Target, 2-C-methyl-D-erythritol 4-phosphate cytidylyltransferase from Anaerococcus: MYKGKFLSAVITAAGSGTRMGLEINKPYLEIGSKKILELSLTTVTSIEEFDEIILVIREEDFSLATEILSLFRDPRIKMVAGGASREESTYNGLIALNPDSDLVLSHDGVRPFASRGLFLRVLKEMETYKAAISATKSKDTVKVANENGEVDFTPNREFVYNIQTPQGFDTRLIKSLYKKYFESEAKITDDSQLFEFFDRDEPVKIVEGEYSNIKMTTTEDIIFAKAFIKGER

Starting design, a 77-residue minibinder: MTQEQREGAIWVILALAKARGMSDVQAEIMKKQMEKFSDEELKELVKDAYRYFGYGNLNDEEVDEAIEEGVKQVALQ

In silico complex, binder last:
């Protein structure tokens, strides 16, 4: 419960992570003595405000995920199967939510370093907004290119953000936007982009994110993660 | 290790990570964390960096050689 509202989490770990050149799917890769998904769930389960936690898992990974879940013994956690895409996997999690769900935080299961404080900052903004997303200001200059790979323009870096998770939404609203999405030809790269297509008048609030809140995608991310875990001791 | 050797070890790890596309912001966070490491933890991370980036599995002597190369590179900056 968050200020009298039913609060849900949707944690997605249904991708086929082969980019690292390893035989192990990324959520189950060990950093030190703990799996990436285990690290993510440690933070999520520490948040008492969550009434339910839906974990979206590739069906082939159910036995591995069950082993991880046995470490938490948390009755709020329910597993569901992922879909053919990230959007389908997120939607499978959303439709599995309790019908009474008022607020949902969506989070990548391969972002193990999002702090409890970041989750709470997103929740705070949900008191005012129907959508709030974690983001960091870009530290690099960005170029927008045309289809020929030629520079088109340089955006003002002050207003350029790198999007992260957690992302918070009014549950009934994000579910309705996803339904419109699957009936359309639109293509999105994150859940908050649904508002740009289907509810443009609803603002999406940027919440100050964390530069340490990386998505585990590459081999240098493993080295960063090892350094971060040991340095945080 | 000496402080120069510690800085050399940190330099080598960051150089390998940056060659693989690590951002400057992530590298700075990582540097601050590694400054807290024991000598043994730094040497272990040098081994891990070489292994994970495909440069092979270093023995202890080879780790020391990599660290000394880092010392030379820091001195050139």

The site lay mainly along the target's C-terminal helix, from Thr219 to Glu232. Target residues Ile222, Ile223, Phe224, Ala227 and Phe228 formed a nonpolar surface, bordered by the charged Glu220, Lys226, Lys230 and Glu232, while nearby loops supplied Lys139, Tyr211, Ser212, Ile214 and Arg233. The binder met this surface chiefly through its second and third helices.

All structures and outcomes described here were computed, and no affinity was measured. Each mutant was made from, and compared with, the best design up to that point, termed the reference. Every change was in the binder.

With isoleucine in place of Gln33, in helix 2, the modelled complex appeared less stable than the reference. Glutamine had rested against target Ala227, Phe228 and Gly231 and formed a hydrogen bond with Glu232. Isoleucine kept only Phe228, and binder Ile29 lost its own contact with that ring. The position seemed to benefit from the reach and polar tip of glutamine, both of which isoleucine lacks.

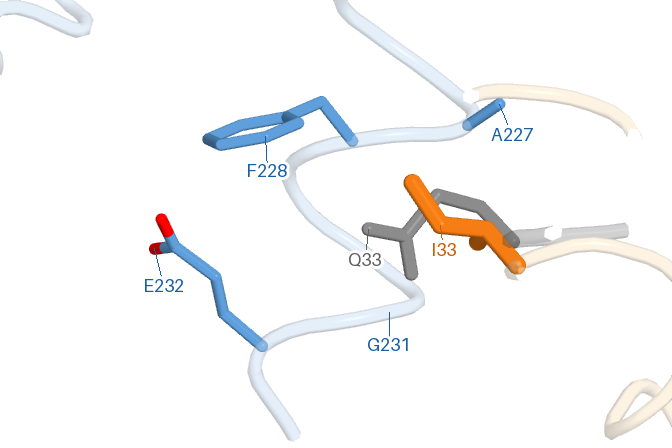
Isoleucine (orange) in place of binder Gln33 (gray), with target Ala227, Phe228, Gly231 and Glu232 in blue. In every panel, a dashed line is a polar contact in that particular model; some don't hold up in repeat predictions, and the text doesn't count them.

Methionine in place of Ala49, in helix 3, was predicted to reduce binding sharply. Alanine had only grazed target Ile223, and the mutant could not be placed reliably on the target. There may have been too little room for a long side chain, although no dependable contacts were available to confirm this.

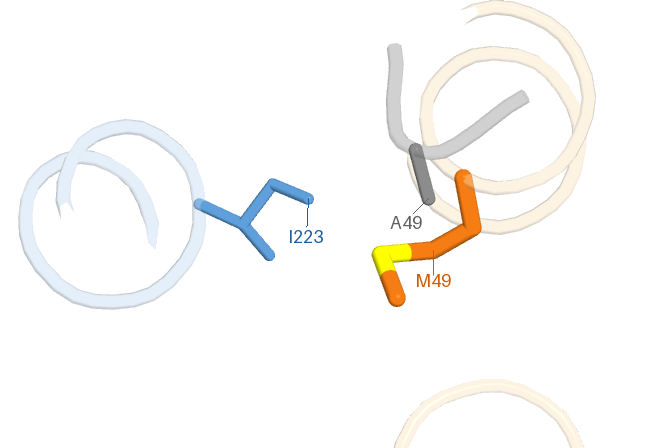
Methionine in place of binder Ala49, shown with target Ile223.

With leucine in place of Gln26, in helix 2, predicted affinity rose above that of the reference. Both residues lay against target Ile214 and Phe224, so the change kept the same partners while replacing a polar amide with hydrocarbon. The better match to two nonpolar side chains probably outweighed the loss of a contact between binder Phe53 and target Thr219. This mutant became the reference.

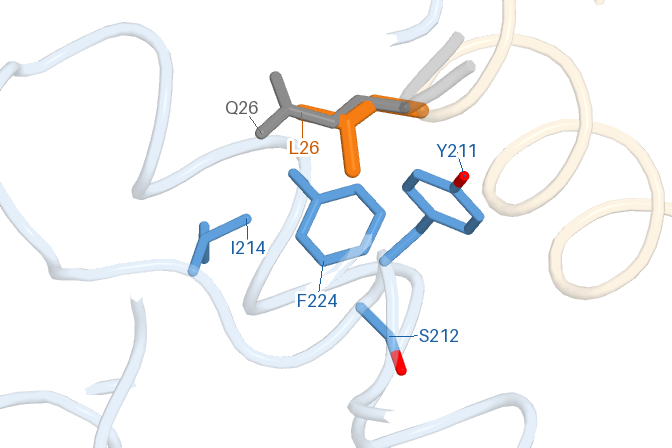
Leucine in place of binder Gln26, with target Tyr211, Ser212, Ile214 and Phe224.

With arginine in place of Phe37, in the loop after helix 2, the computed interface was far less stable. The phenyl ring had covered target Ala227 and Lys230, whereas the mutant had no well-defined bound arrangement. Arginine presumably gave up that nonpolar packing, and its positive charge may also have been unwelcome beside Lys230.

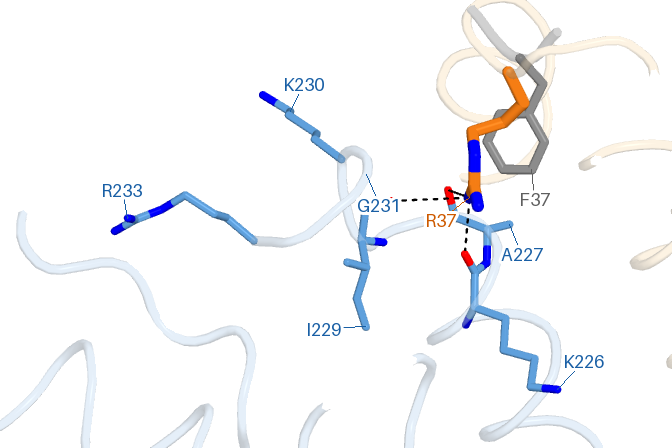
Arginine in place of binder Phe37, with target residues including Lys226, Ala227, Lys230 and Arg233.

Leucine in place of Lys36, at the end of helix 2, gave a loss of predicted affinity. Lysine had contacted target Gly231, hydrogen-bonded to its backbone, and made a backbone hydrogen bond with target Arg233. Leucine only brushed these residues. Its shorter side chain cannot donate a hydrogen bond, which probably left the end of the target helix less well held.

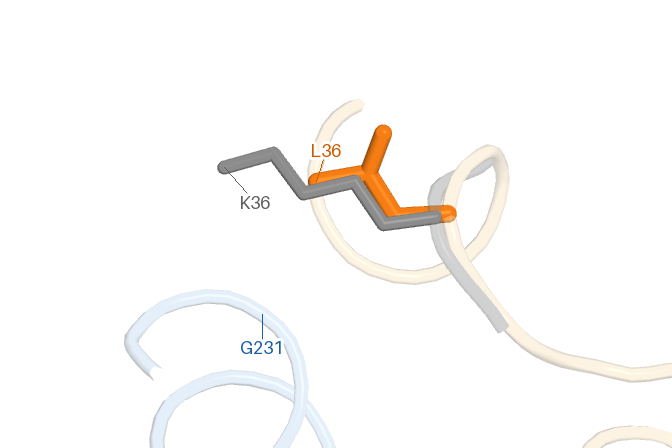
Leucine in place of binder Lys36, shown with target Gly231.

Carrying leucine in place of Phe53, in helix 3, the modelled complex appeared more stable than the reference. Leucine retained the ring's contacts with target Glu220 and Ile223 and restored the one with Thr219. A smaller, still hydrophobic side chain may have fitted the start of the target helix more comfortably. The change was carried forward together with Leu26.

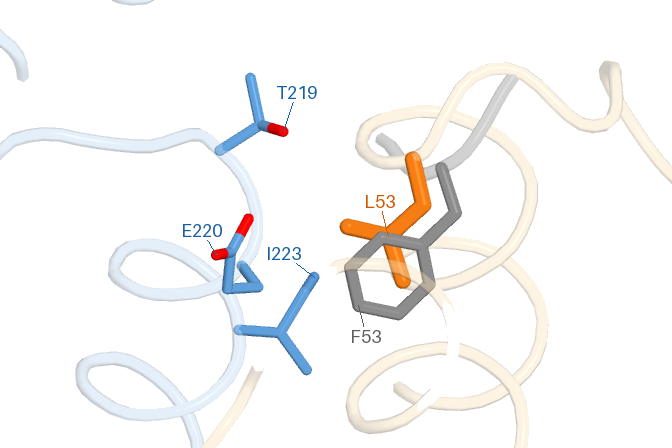
Leucine in place of binder Phe53, with target Thr219, Glu220 and Ile223.

Glutamate in place of Tyr52, in helix 3, was predicted to leave binding about the same. Tyrosine had lain across target Ile222, Ile223 and Lys226. Glutamate kept Ile223 and formed a salt bridge with Lys226, but binder Asp48 stopped packing against that lysine and binder Arg51 brought a like charge close to it. The gains and losses apparently cancelled, and Tyr52 was retained.

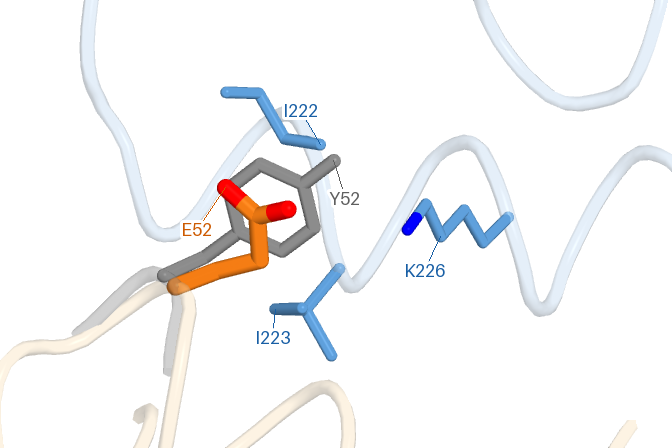
Glutamate in place of binder Tyr52, with target Ile222, Ile223 and Lys226.

With glutamate in place of the loop residue Phe37, predicted affinity sank far below that of the reference. Packing against target Ala227 and Lys230 gave way to marginal contact with Lys226 and Ala227, and binder Lys36 lost its hydrogen bond to the backbone of target Gly231. Since both charges fared badly at position 37, loss of the nonpolar ring was a likelier common cause than the sign of the charge.

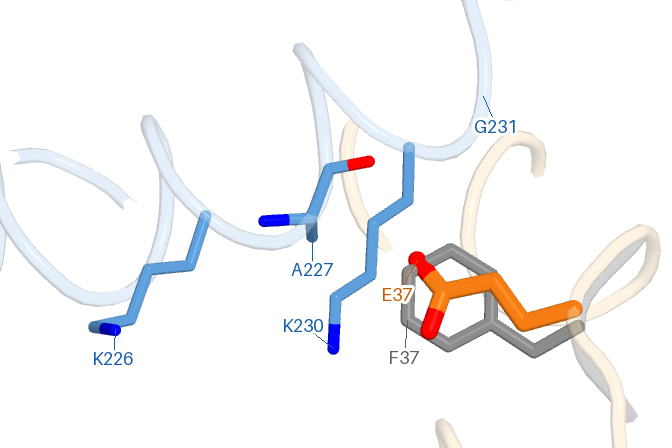
Glutamate in place of binder Phe37, with target Lys226, Ala227, Lys230 and Gly231.

With tyrosine in place of Met30, in helix 2, the interface was expected to be much less stable. Methionine had sat in the middle of the nonpolar surface, touching target Ile223, Phe224 and Ala227. No trustworthy binding geometry emerged for the mutant. A rigid ring with a polar hydroxyl plausibly could not occupy the space that the flexible methionine had filled.

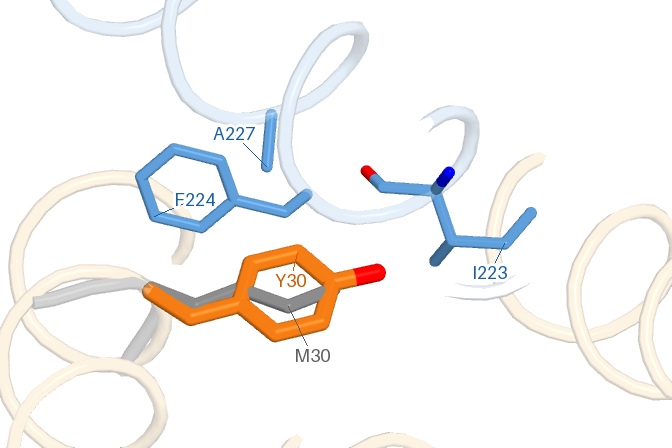
Tyrosine in place of binder Met30, with target Ile223, Phe224 and Ala227.

Tyrosine in place of Val25, early in helix 2, brought a drop in predicted affinity. Valine had touched both Lys139 and Tyr211 in the target's loops, while tyrosine kept only Lys139. The larger side chain thus gained no aromatic partner, suggesting that compact valine sat better against Tyr211.

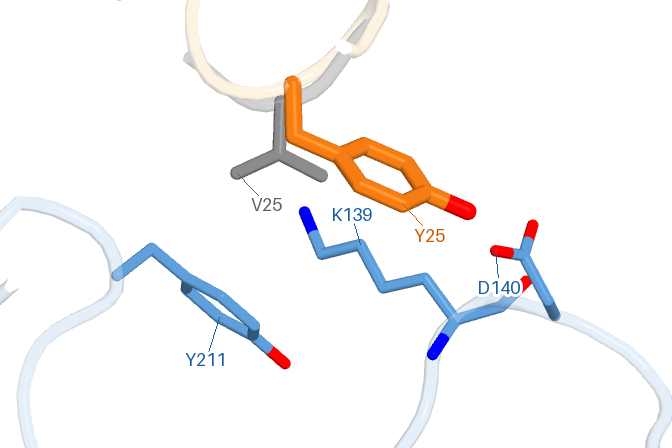
Tyrosine in place of binder Val25, with target Lys139, Asp140 and Tyr211.

With tyrosine in place of Leu45, in helix 3, the modelled complex appeared less stable than the reference. Leucine had leaned on target Lys226. Tyrosine kept that contact, added Ile223 and Ala227 and hydrogen-bonded to their backbones, while binder Leu53 lost target Thr219. The contacts alone did not explain the result, though the cost of accommodating a bulky, polar ring may have exceeded what the new interactions returned.

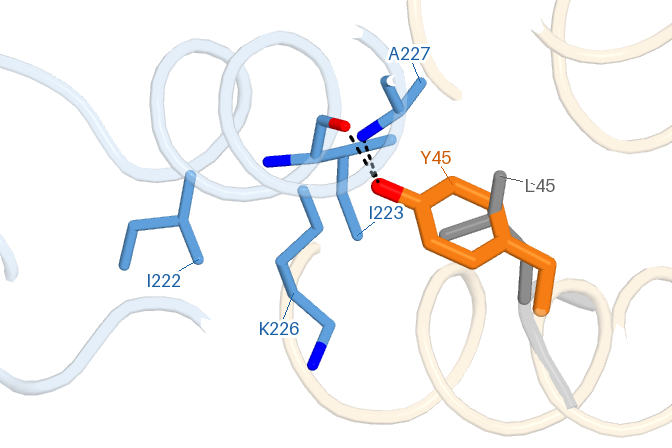
Tyrosine in place of binder Leu45, with target Ile222, Ile223, Lys226 and Ala227.

Tyrosine in place of Asp48, also in helix 3, was predicted to weaken binding greatly. Aspartate had both packed against target Lys226 and formed a salt bridge with it. Tyrosine touched Ile222, Ile223 and Lys226 but offered no negative charge, and binder Tyr52 lost its contact with the lysine. Broader packing was apparently a poor substitute for the charge pair.

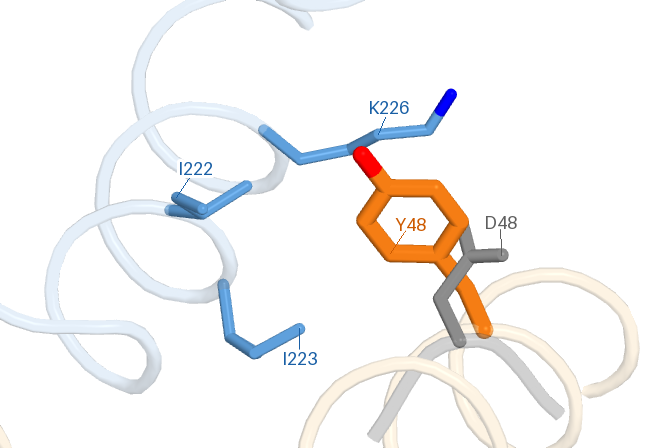
Tyrosine in place of binder Asp48, with target Ile222, Ile223 and Lys226.

With methionine in place of Ile13, in helix 1, computed affinity fell far below that of the reference. Neither side chain made more than glancing contact with target Ile223. Elsewhere, binder Ala49 gained contact with Ile223, but binder Met22 and Leu45 lost target Glu220 and Lys226, respectively. The effect was probably indirect, perhaps arising from altered packing among the binder's own helices.

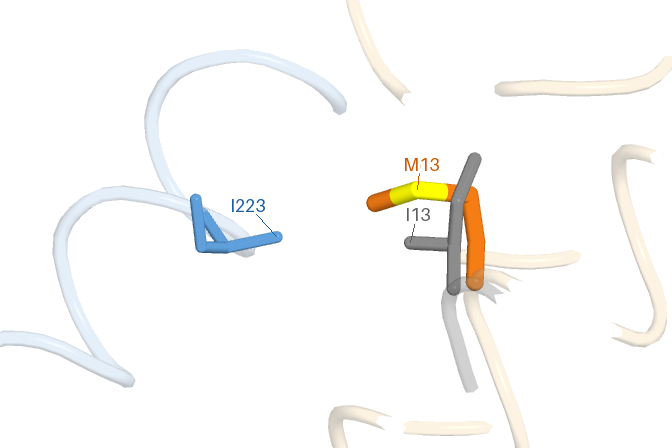
Methionine in place of binder Ile13, shown with target Ile223.

With proline in place of Ala17, in helix 1, the modelled interface was far less stable. Alanine had scarcely reached target Glu220, and proline settled against both Glu220 and Ile223. However, binder Met22 lost target Glu220 and Phe224, and binder Lys36 lost its hydrogen bond to target Gly231. Proline lacks the backbone amide hydrogen that a helix relies on, so distortion of helix 1 could have caused these wider losses.

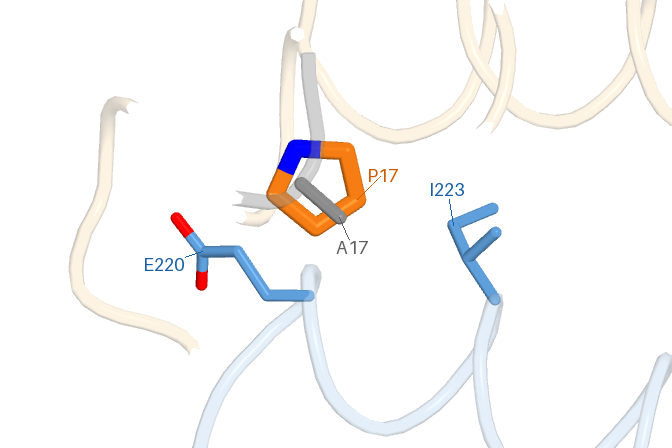
Proline in place of binder Ala17, with target Glu220 and Ile223.

Tryptophan in place of Met34, in helix 2, produced a large loss of predicted affinity. Methionine had been only just within reach of target Ala227, and the mutant's position on the target was left uncertain. The bulky indole may have crowded either the binder's interior or the interface, but the contacts could not distinguish the two.

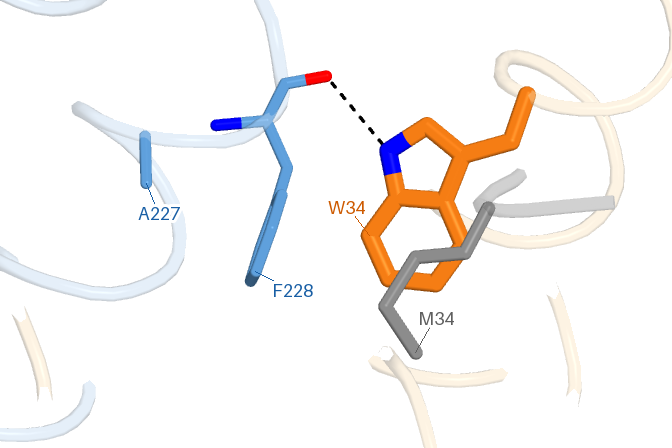
Tryptophan in place of binder Met34, with target Ala227 and Phe228.

Carrying histidine in place of Met22, in the loop between helices 1 and 2, the computed complex appeared less stable than the reference. Methionine had spanned target Glu220 and Phe224. Histidine stayed against Glu220 and hydrogen-bonded to its backbone but gave up Phe224, and binder Leu53 lost target Thr219. The lost packing seemed to be worth more than the added polar bond.

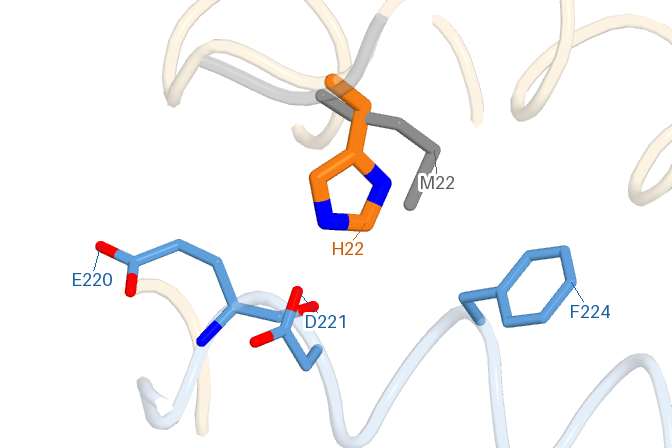
Histidine in place of binder Met22, with target Glu220, Asp221 and Phe224.

Valine in place of Ala17, in helix 1, was predicted to enhance binding. Where alanine had merely skimmed target Glu220, valine packed against Glu220 and Ile223, although binder Leu53 no longer touched Ile223. Proline had reached the same partners, but valine did so without costing Met22 and Lys36 their contacts. Modest extra bulk therefore seemed useful, provided that the helix kept its backbone hydrogen bonding. This mutant became the reference.

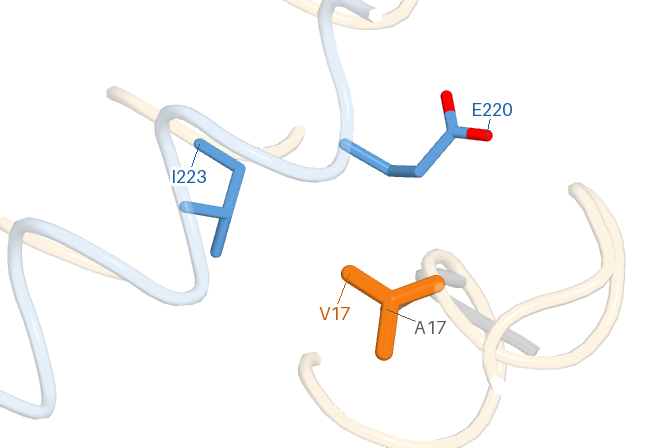
Valine in place of binder Ala17, with target Glu220 and Ile223.

With aspartate in place of Glu41, in helix 3, predicted affinity stayed about level with the reference. Glutamate had formed salt bridges with target Lys230 and Arg233. The shorter aspartate kept the packing and salt bridge with Lys230 but lost Arg233, and binder Val25 lost target Lys139. Both lost contacts probably contributed little. Glu41 was retained.

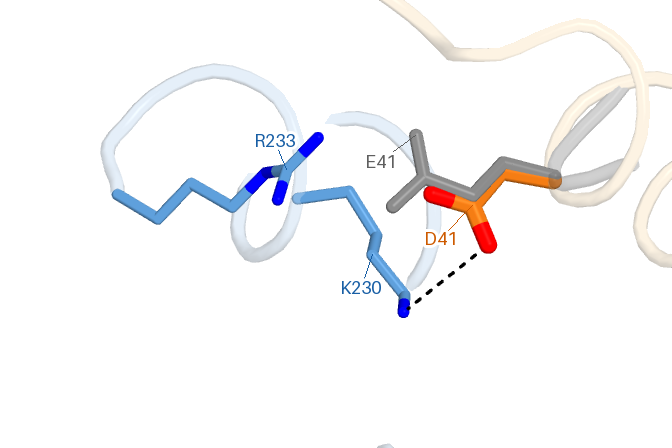
Aspartate in place of binder Glu41, with target Lys230 and Arg233.

The best design overall carried valine in place of Ala17, leucine in place of Gln26 and leucine in place of Phe53. Its interface was modelled with confidence, and it was predicted to bind far better than the starting design.

Final design: MTQEQREGAIWVILALVKARGMSDVLAEIMKKQMEKFSDEELKELVKDAYRYLGYGNLNDEEVDEAIEEGVKQVALQ

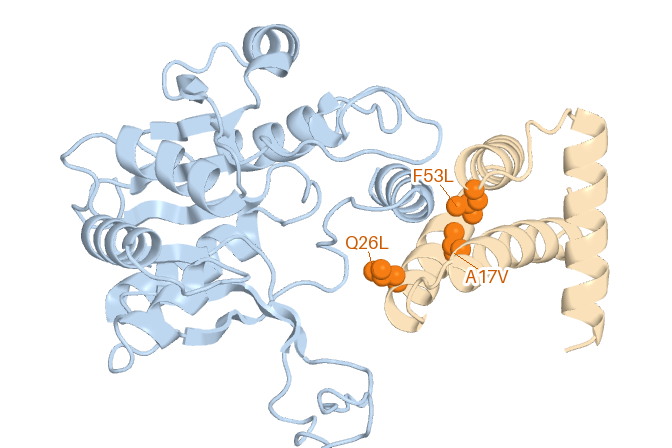
The whole final complex, with the target in pale blue, the binder in pale orange and the changed side chains Val17, Leu26 and Leu53 as orange spheres.

Taken together, the predictions favored medium-sized nonpolar side chains over the target's C-terminal helix. These were valine at binder position 17 against target Glu220 and Ile223, leucine at 26 against Ile214 and Phe224, and leucine at 53 against Thr219 and Glu220. Binder Met22, Val25, Met30, Phe37 and Leu45 supplied further packing and fared better than every replacement tried. Binder Ile29, which bridged target Tyr211, Ser212, Phe224 and Phe228, was never varied.

Around that nonpolar centre, the predictions favored keeping polar partners: an acid at binder position 48 for target Lys226, glutamine at 33 for Glu232, and lysine at 36 for the backbone of Gly231. Position 41 accepted either acid opposite target Lys230, and position 52 accepted tyrosine or glutamate beside Lys226.

The predictions disfavored either charge at binder position 37, tyrosine at 25, 30, 45 or 48, histidine at 22, branched hydrocarbons at 33 or 36, and proline at 17. They also argued against methionine at 13 or 49 and tryptophan at 34, although the original residues there had little contact with the target when changed. Most positions were sampled with only one replacement, but the general preference was for a close aliphatic fit that left the binder's helices and surrounding polar contacts intact.